User: The target is a predicted transcriptional regulator from Corynebacterium kutscheri.

Target sequence: MRMYEDNDINNTLFNEEVVSAASEVFSMLADITRIKIILALSTHGELAVGTLAKVVNRRPPSVSQHLAKMRMLRIVLSRQEGTTVYYRLADEHASALVREALHQAEHTLIETSQIPGHHIGDQ

Starting nanobody: EVQLVESGGGLVQPGGSLRLSCAASGGVFNMYDLGWFRQAPGKEREFVAAILGRRGITAYADSVKGRFTISADNSKNTAYLQMNSLKPEDTAVYYCAKDHGRRALDWGQGTLVTVSS

A model of the two together, with the target as the first chain:
């Protein structure tokens, strides 16, 4: 028996499969290293694991694990050239979401820094 | 603890077929959010195929599209990779990996596929 909660809500506002998939995208984006990877790929286009590791200041095995997850979730695409695998963003959506999140975070930090004494020593 | 065991690898001639299996155990689960990766000697591990979400949306590396098919049987806690029209370039150790929402994927130990005359 199907739960009627989905039918009790105006389904024209919600496609549950899409909403669920969107939740997975946000879960993937909720990681400092993956945010940095997305920004690096957005800026440089296509990069190998070793170069990404240097850009995001993390060890290559750690970056490789993040990339495998991001590839599986279709956030990045990969191609092999010789012995090396190169990665790029699948499209513009992940970087756009990250940039909006950064803009929101900047607003929060600006508001916090305008409180007297709050950012003592941050110069 | 979730454990993944791959099987079905072996030696096959070019143009042949193999079906790989990935059996999951050690918990209550579904076969959503599972992928296959492969690693040839001297090369980095690369993505092959994934099945995602409750709808079973599939994704494939360009190098295998049209030749490989990923599927899952949740009643058996097993995922499959049907590999047709195999080429020498497909020679690799094949790994399945499962995403449980943690930061890292859970990996199996791999099964060797050799495509050679």
């Amino acid at each position: 028996m199907r739960m009627y909660e989905d039918n009790d809500i105006n389904n024209t506002l919600f496609n549950e499969e899409v909403v669920s998939a969107a939740s997975e995208v946000f879960s993937m984006l909720a990681d400092i290293t993956r945010i940095k990877i997305i920004l690096a790929l957005s800026t440089h286009g296509e990069l190998a694991v070793g170069t990404l590791a240097k850009v995001v200041n993390r060890r290559p095995p750690s970056v490789s694990q993040h990339l495998a997850k991001m590839r599986m979730l279709r956030i990045v695409l990969s191609r092999q050239e010789g012995t090396t695998v190169y990665y790029r963003l699948a499209d513009e959506h992940a970087s756009a979401l990250v940039r909006e999140a950064l803009h929101q975070a900047e607003h929060t930090l600006i508001e916090t820094s305008q409180i007297p004494g709050h950012h003592i020593g941050d110069q | 603890e979730v454990q993944l065991v791959e099987s079905g690898g072996g030696l096959v001639q070019p143009g042949g077929s193999l079906r790989l299996s990935c059996a999951a155990s050690g918990g209550v689960f579904n076969m959503y959010d599972l992928g296959w990766f492969r690693q040839a000697p001297g090369k980095e591990r690369e993505f092959v195929a994934a099945i995602l979400g409750r709808r079973g949306i599939t994704a494939y590396a360009d190098s295998v599209k049209g030749r490989f098919t990923i599927s899952a049987d949740n009643s058996k806690n097993t995922a499959y990779l049907q590999m047709n029209s195999l080429k020498p370039e497909d020679t690799a150790v094949y790994y399945c990996a499962k995403d449980h929402g943690r930061r890292a994927l859970d990996w199996g130990q791999g099964t060797l596929v050799t495509v050679s005359s």

Advisor: All structures and outcomes here come from computation rather than experiment.

User: Numbering each chain sequentially, what happens with nanobody mutations G to D at position 53 and A to P at position 104?

Advisor: G53, in CDR2, has no steady contact, and A104, in CDR3, grazes target Q65. The calculation strongly disfavors this design, finding no reliable pose. Losing glycine's flexibility or adding proline's rigidity may distort a loop.

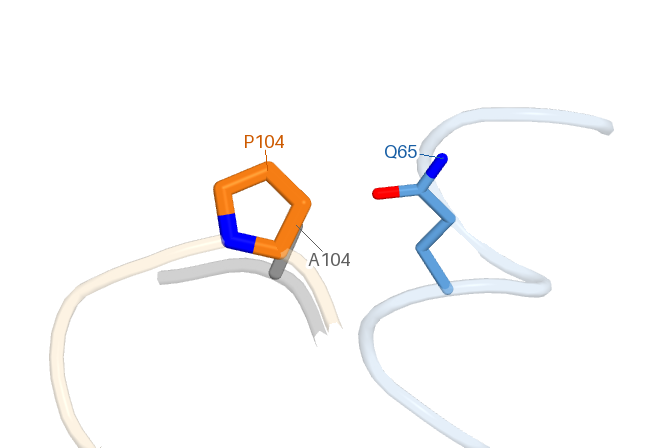
A to P at position 104 is overlaid near target Q65, with old side chains gray, new ones orange and target residues blue. Only one of the repeated predictions is pictured each time, with dashes for its possible hydrogen bonds; a bond that most other predictions lack is treated as absent in the text.

User: What about L to F at position 34, R to G at 55, R to G at 102 and L to K at 105?

Advisor: L34 brushes target M72, R55 forms a salt bridge with target E17, R102's backbone hydrogen-bonds to target K69, and L105 packs against target A68, K69 and M72. The design is heavily disfavored, with no dependable complex. It gives up a charge pair and puts lysine on a largely nonpolar patch, both plausible costs.

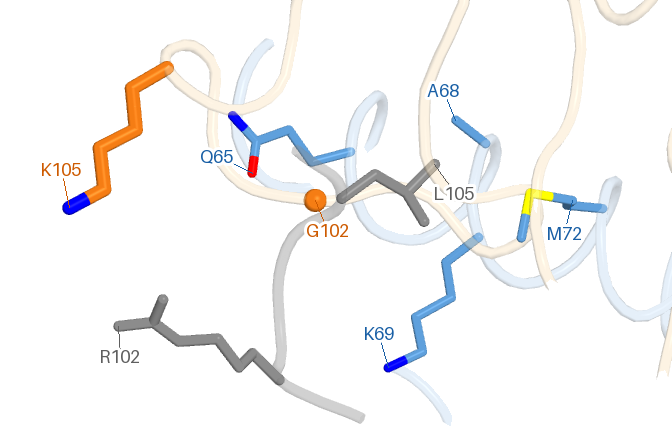
L to K at 105 and R to G at 102 are overlaid near target Q65, A68, K69 and M72.

User: And R to S at both positions 54 and 103?

Advisor: R54 has no lasting contact, while R103 pairs with target D31. This is disfavored. S54 only skims target E24, and S103 target H66 and K69. Nanobody Y60 gains a backbone hydrogen bond to target R74, but nanobody E44 loses its bonds to target T83 and V85, and R55 its salt bridge. Those losses probably outweigh the gain.

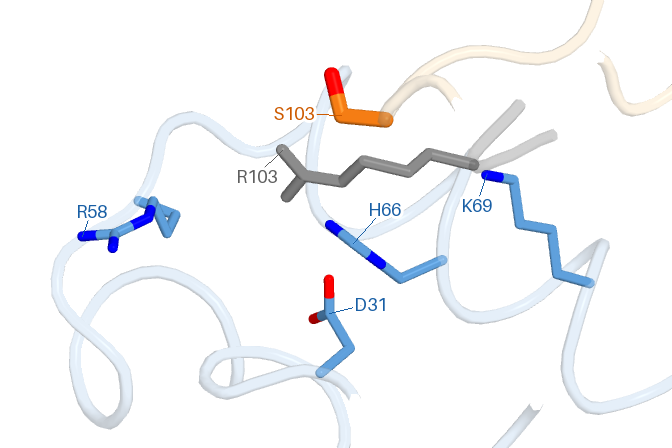
R to S at 103 appears with target D31, H66 and K69.

User: How do A to M at position 97 and R to E at 102 fare?

Advisor: A97 lightly touches target M72, and R102 bonds to target K69 through its backbone. The calculation goes strongly against the pair, leaving the pose uncertain. Methionine may crowd the interface, or the charge reversal may unsettle CDR3.

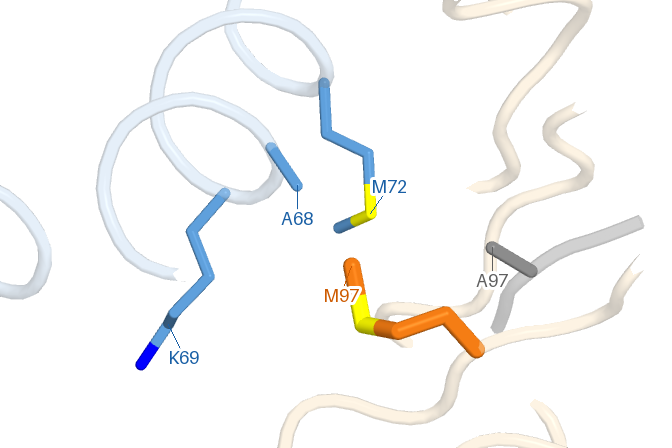
A to M at 97 is shown with target A68, K69 and M72.

User: What of G to P at position 35 and L to M at 52?

Advisor: G35 grazes target M72, and L52 rests on target M72 and L73. This is sharply disfavored, with no credible placement. Methionine keeps the hydrophobic character, so proline disturbing a nanobody strand is the likelier cause, though neither is isolated.

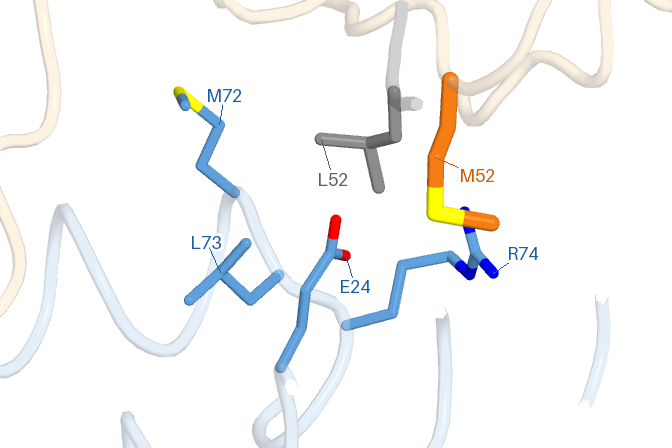
L to M at 52 is overlaid near target M72, L73 and R74.

User: Suppose we take R to K at position 55 and L to S at 105?

Advisor: R55 pairs with target E17, and L105 covers target A68, K69 and M72. The result is strongly disfavored and lacks a trustworthy pose. Lysine keeps the charge with less reach, while serine presumably leaves the patch bare.

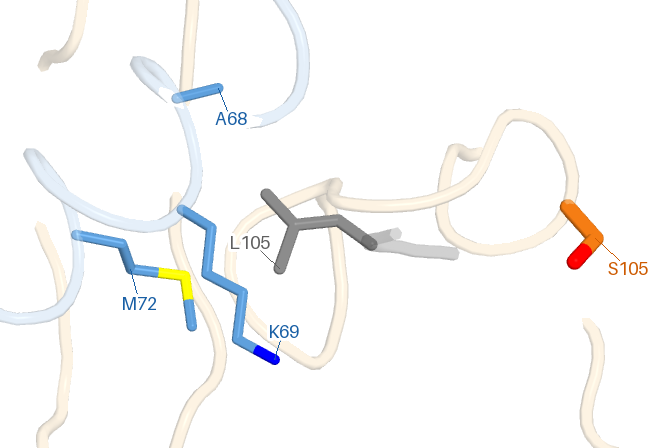
L to S at 105 is overlaid near target A68, K69 and M72.

User: What about R to Y at position 102 with A to P at 104?

Advisor: R102's backbone meets target K69, and A104 brushes target Q65. The calculation heavily disfavors this and settles on no clear complex. Both designs with P104 so far fare badly, hinting that proline misshapes CDR3.

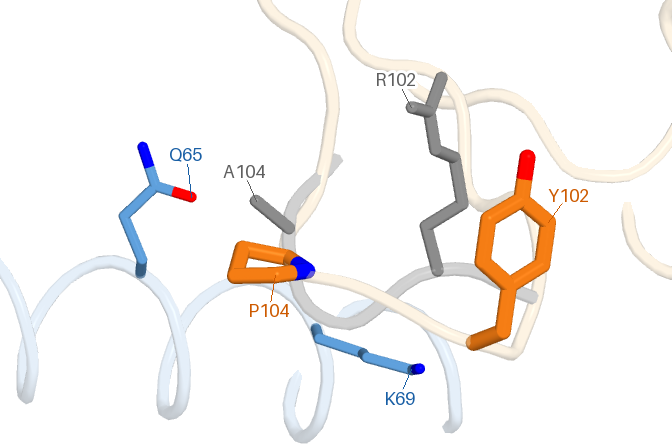
R to Y at 102 and A to P at 104 appear with target Q65 and K69.

User: And R to I at position 55 with R to N at 103?

Advisor: These arginines form salt bridges with target E17 and D31, respectively. Replacing both is strongly disfavored, and no reliable pose emerges. Neutral side chains cannot balance those acids, which may explain it.

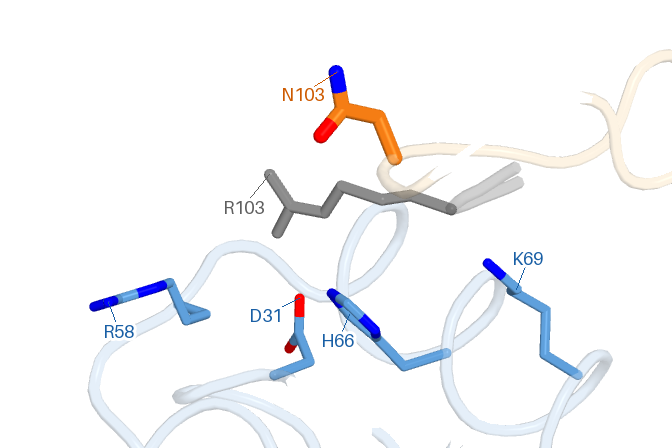
R to N at 103 is drawn with target D31, H66 and K69.

User: How about R to S at position 103 and A to L at 104?

Advisor: R103 pairs with target D31, and A104 only skims target Q65. The calculation strongly favors this design, which becomes the parent. S103 hydrogen-bonds to D31 and, through its backbone, to target R34 and K69, while L104 lies against target Q65 and H66. Since S103 also appears in a disfavored design, leucine's extra packing probably helps seat the loop, though it is not tested alone.

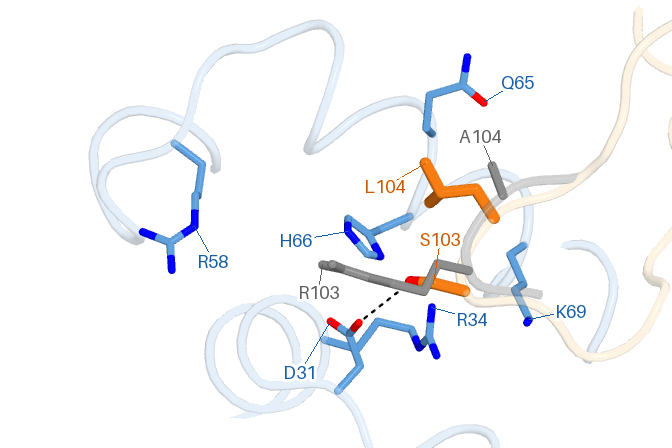
R to S at 103 and A to L at 104 appear with target D31, R34, Q65, H66 and K69.

User: From that parent, what do L to I at position 52 and A to L at 97 do?

Advisor: L52 now rests on target M72 and R74, and A97 grazes M72. The pair is heavily disfavored, without a dependable pose. As with methionine, position 97 may lack room, although isoleucine's branching could also matter.

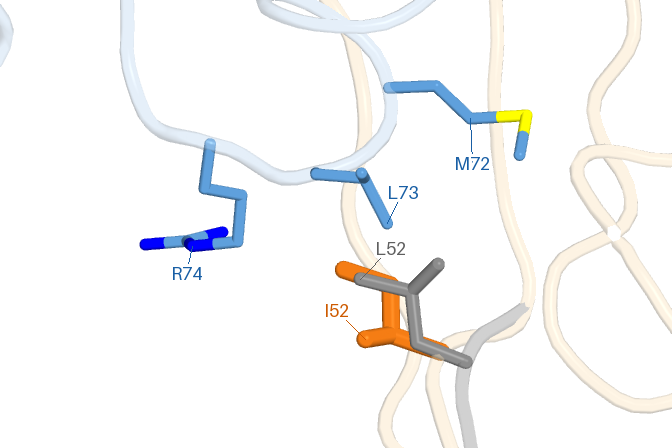
L to I at 52 is overlaid near target M72, L73 and R74.

User: What about D to S at position 33 and L to F at 104?

Advisor: D33, in CDR1, sits near the like-charged target E24, and L104 packs against target Q65 and H66. This is strongly disfavored. S33 grazes target E24 and M72, F104 keeps leucine's partners and adds target S62, and nanobody D99 gains packing against target K69. Less repulsion and more contact ought to help, so the contacts don't explain it.

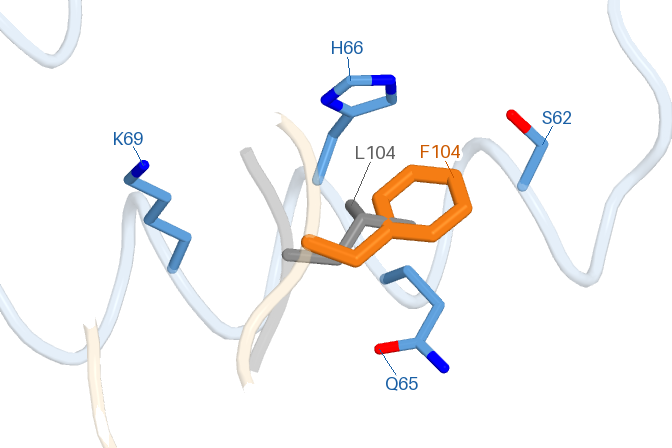
L to F at 104 is shown with target S62, Q65, H66 and K69.

User: And R to K at position 55 with L to I at 105?

Advisor: R55 pairs with target E17, and L105 sits on target A68, K69 and M72. Though conservative, the mutations are sharply disfavored, leaving the placement uncertain. Exact shape may matter at either position.

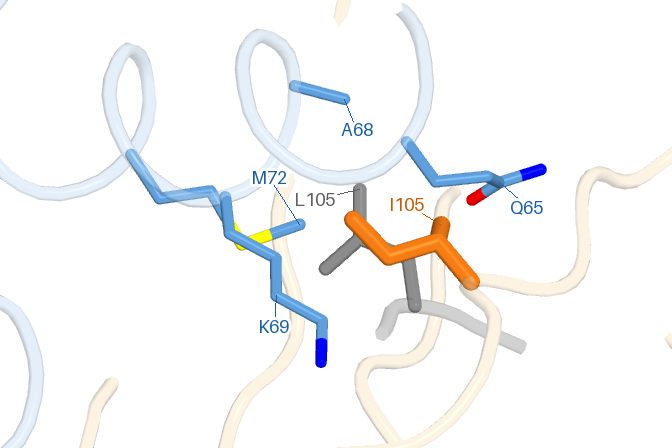
L to I at 105 appears with target Q65, A68, K69 and M72.

User: What happens with S to W at position 103 and L to T at 104?

Advisor: S103 bonds with target D31, R34 and K69, and L104 leans on target Q65 and H66. The calculation strongly disfavors the design and finds no credible complex. Tryptophan may be too wide for this polar site, and threonine too short to replace leucine.

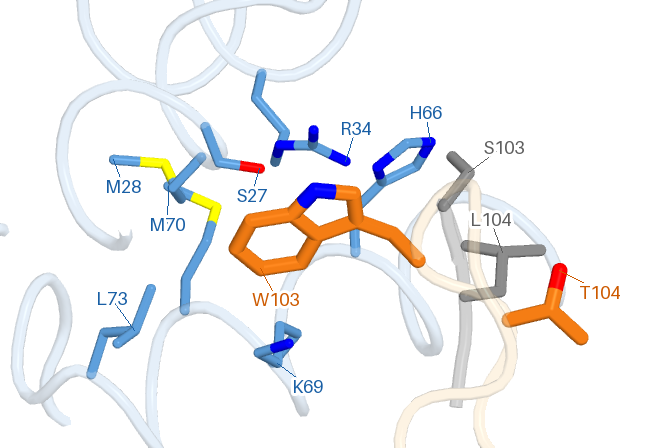
S to W at 103 and L to T at 104 appear with target R34, H66 and K69.

User: What of A to F at position 59, A to Q at 97, R to V at 102 and L to P at 105?

Advisor: A59 and A97 brush target R74 and M72, respectively, R102's backbone bonds to target K69, and L105 covers target A68, K69 and M72. Together these are heavily disfavored, with no reliable pose. Added bulk or a proline-bent CDR3 could be responsible.

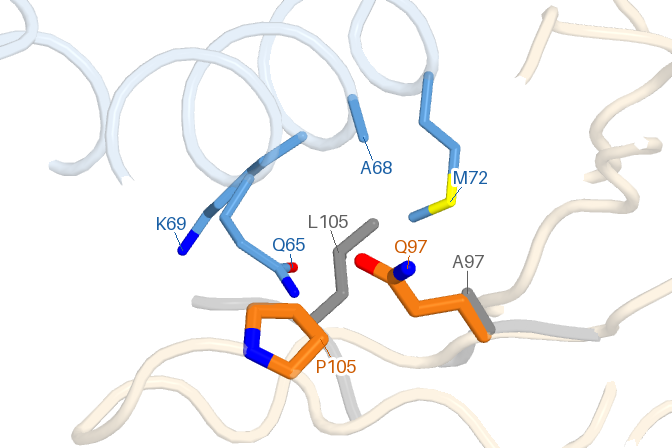
L to P at 105 and A to Q at 97 are overlaid near target Q65, A68, K69 and M72.

User: And F to T at position 29, L to V at 34, L to T at 52 and S to R at 103?

Advisor: F29 has no steady contact, L34 grazes target M72, L52 rests on target M72 and R74, and S103 bonds with target D31, R34 and K69. This design is favored and becomes the parent. T29 and V34 change little in contact, while T52 hydrogen-bonds to R74. R103 regains the D31 salt bridge, keeps the backbone bond to R34, and both packs against and hydrogen-bonds to target H66. These polar contacts plausibly help, but no mutation can be credited alone.

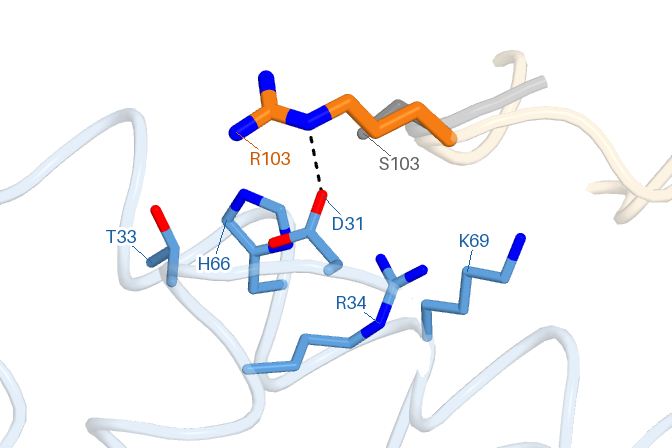
S to R at 103 is drawn with target D31, R34, H66 and K69.

User: What about V to L at position 34, T to L at 52, R to S at 54 and L to P at 104?

Advisor: V34 brushes target M72, T52 bonds to target R74, R54 has no lasting partner, and L104 packs against target Q65 and H66. The calculation strongly disfavors this. L34 and S54 change little, L52 trades the hydrogen bond for packing on target M72 and L73, and P104 keeps only Q65. Nanobody R55 loses its salt bridge and R102 its backbone bond, while framework contacts rearrange around target Q80. Proline is again a suspect.

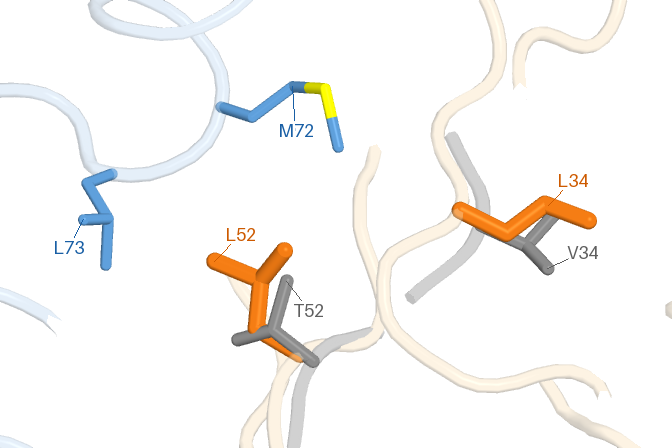
T to L at 52 and V to L at 34 are overlaid near target M72 and L73.

User: And T to D at position 52 with L to Q at 105?

Advisor: T52 bonds to target R74, and L105 lies on target A68, K69 and M72. This is heavily disfavored, with no trustworthy pose. Aspartate could in principle pair with R74, so losing leucine's nonpolar packing seems the likelier problem.

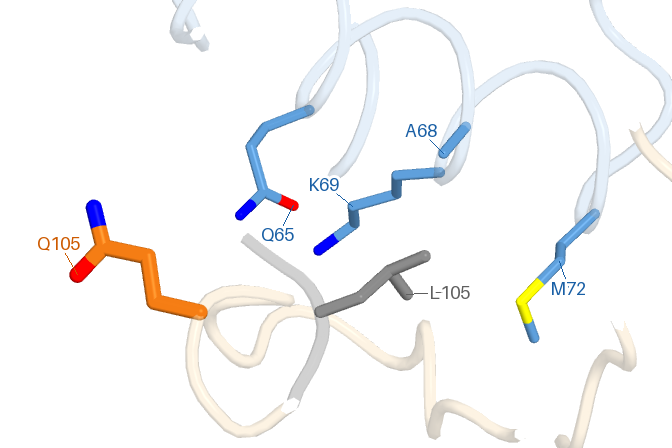
L to Q at 105 is overlaid near target Q65, A68, K69 and M72.

User: Which design is best overall, and what does this target want?

Advisor: The best carries T29, V34, T52 and L104. It is strongly favored over the start, and its predicted interface is confident.

Final nanobody: EVQLVESGGGLVQPGGSLRLSCAASGGVTNMYDVGWFRQAPGKEREFVAAITGRRGITAYADSVKGRFTISADNSKNTAYLQMNSLKPEDTAVYYCAKDHGRRLLDWGQGTLVTVSS

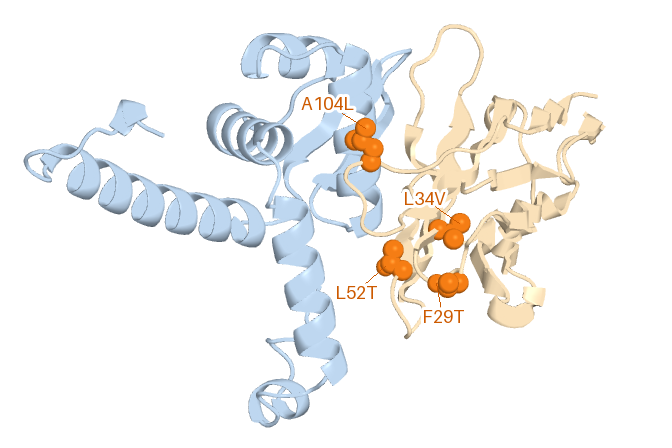
The final complex shows the target pale blue, the nanobody pale orange and the changed side chains as orange spheres.

The predictions favor hydrophobic cover for the target helix spanning Q65 to M72, supplied by nanobody L104 and L105 and framework F37, F47 and W107. Around that core they favor complementary charges: nanobody R55 with target E17, R103 with target D31, and D99 with target K69. Serine also serves at 103 when beside L104. Nanobody T52 offers a hydrogen bond to target R74, and E44 bonds to the target backbone at T83 and V85.

The predictions disfavor every design that puts proline in CDR3, enlarges nanobody A97, or replaces its R55, R102 or L105. These mutations always come with others, so each is a caution rather than a rule.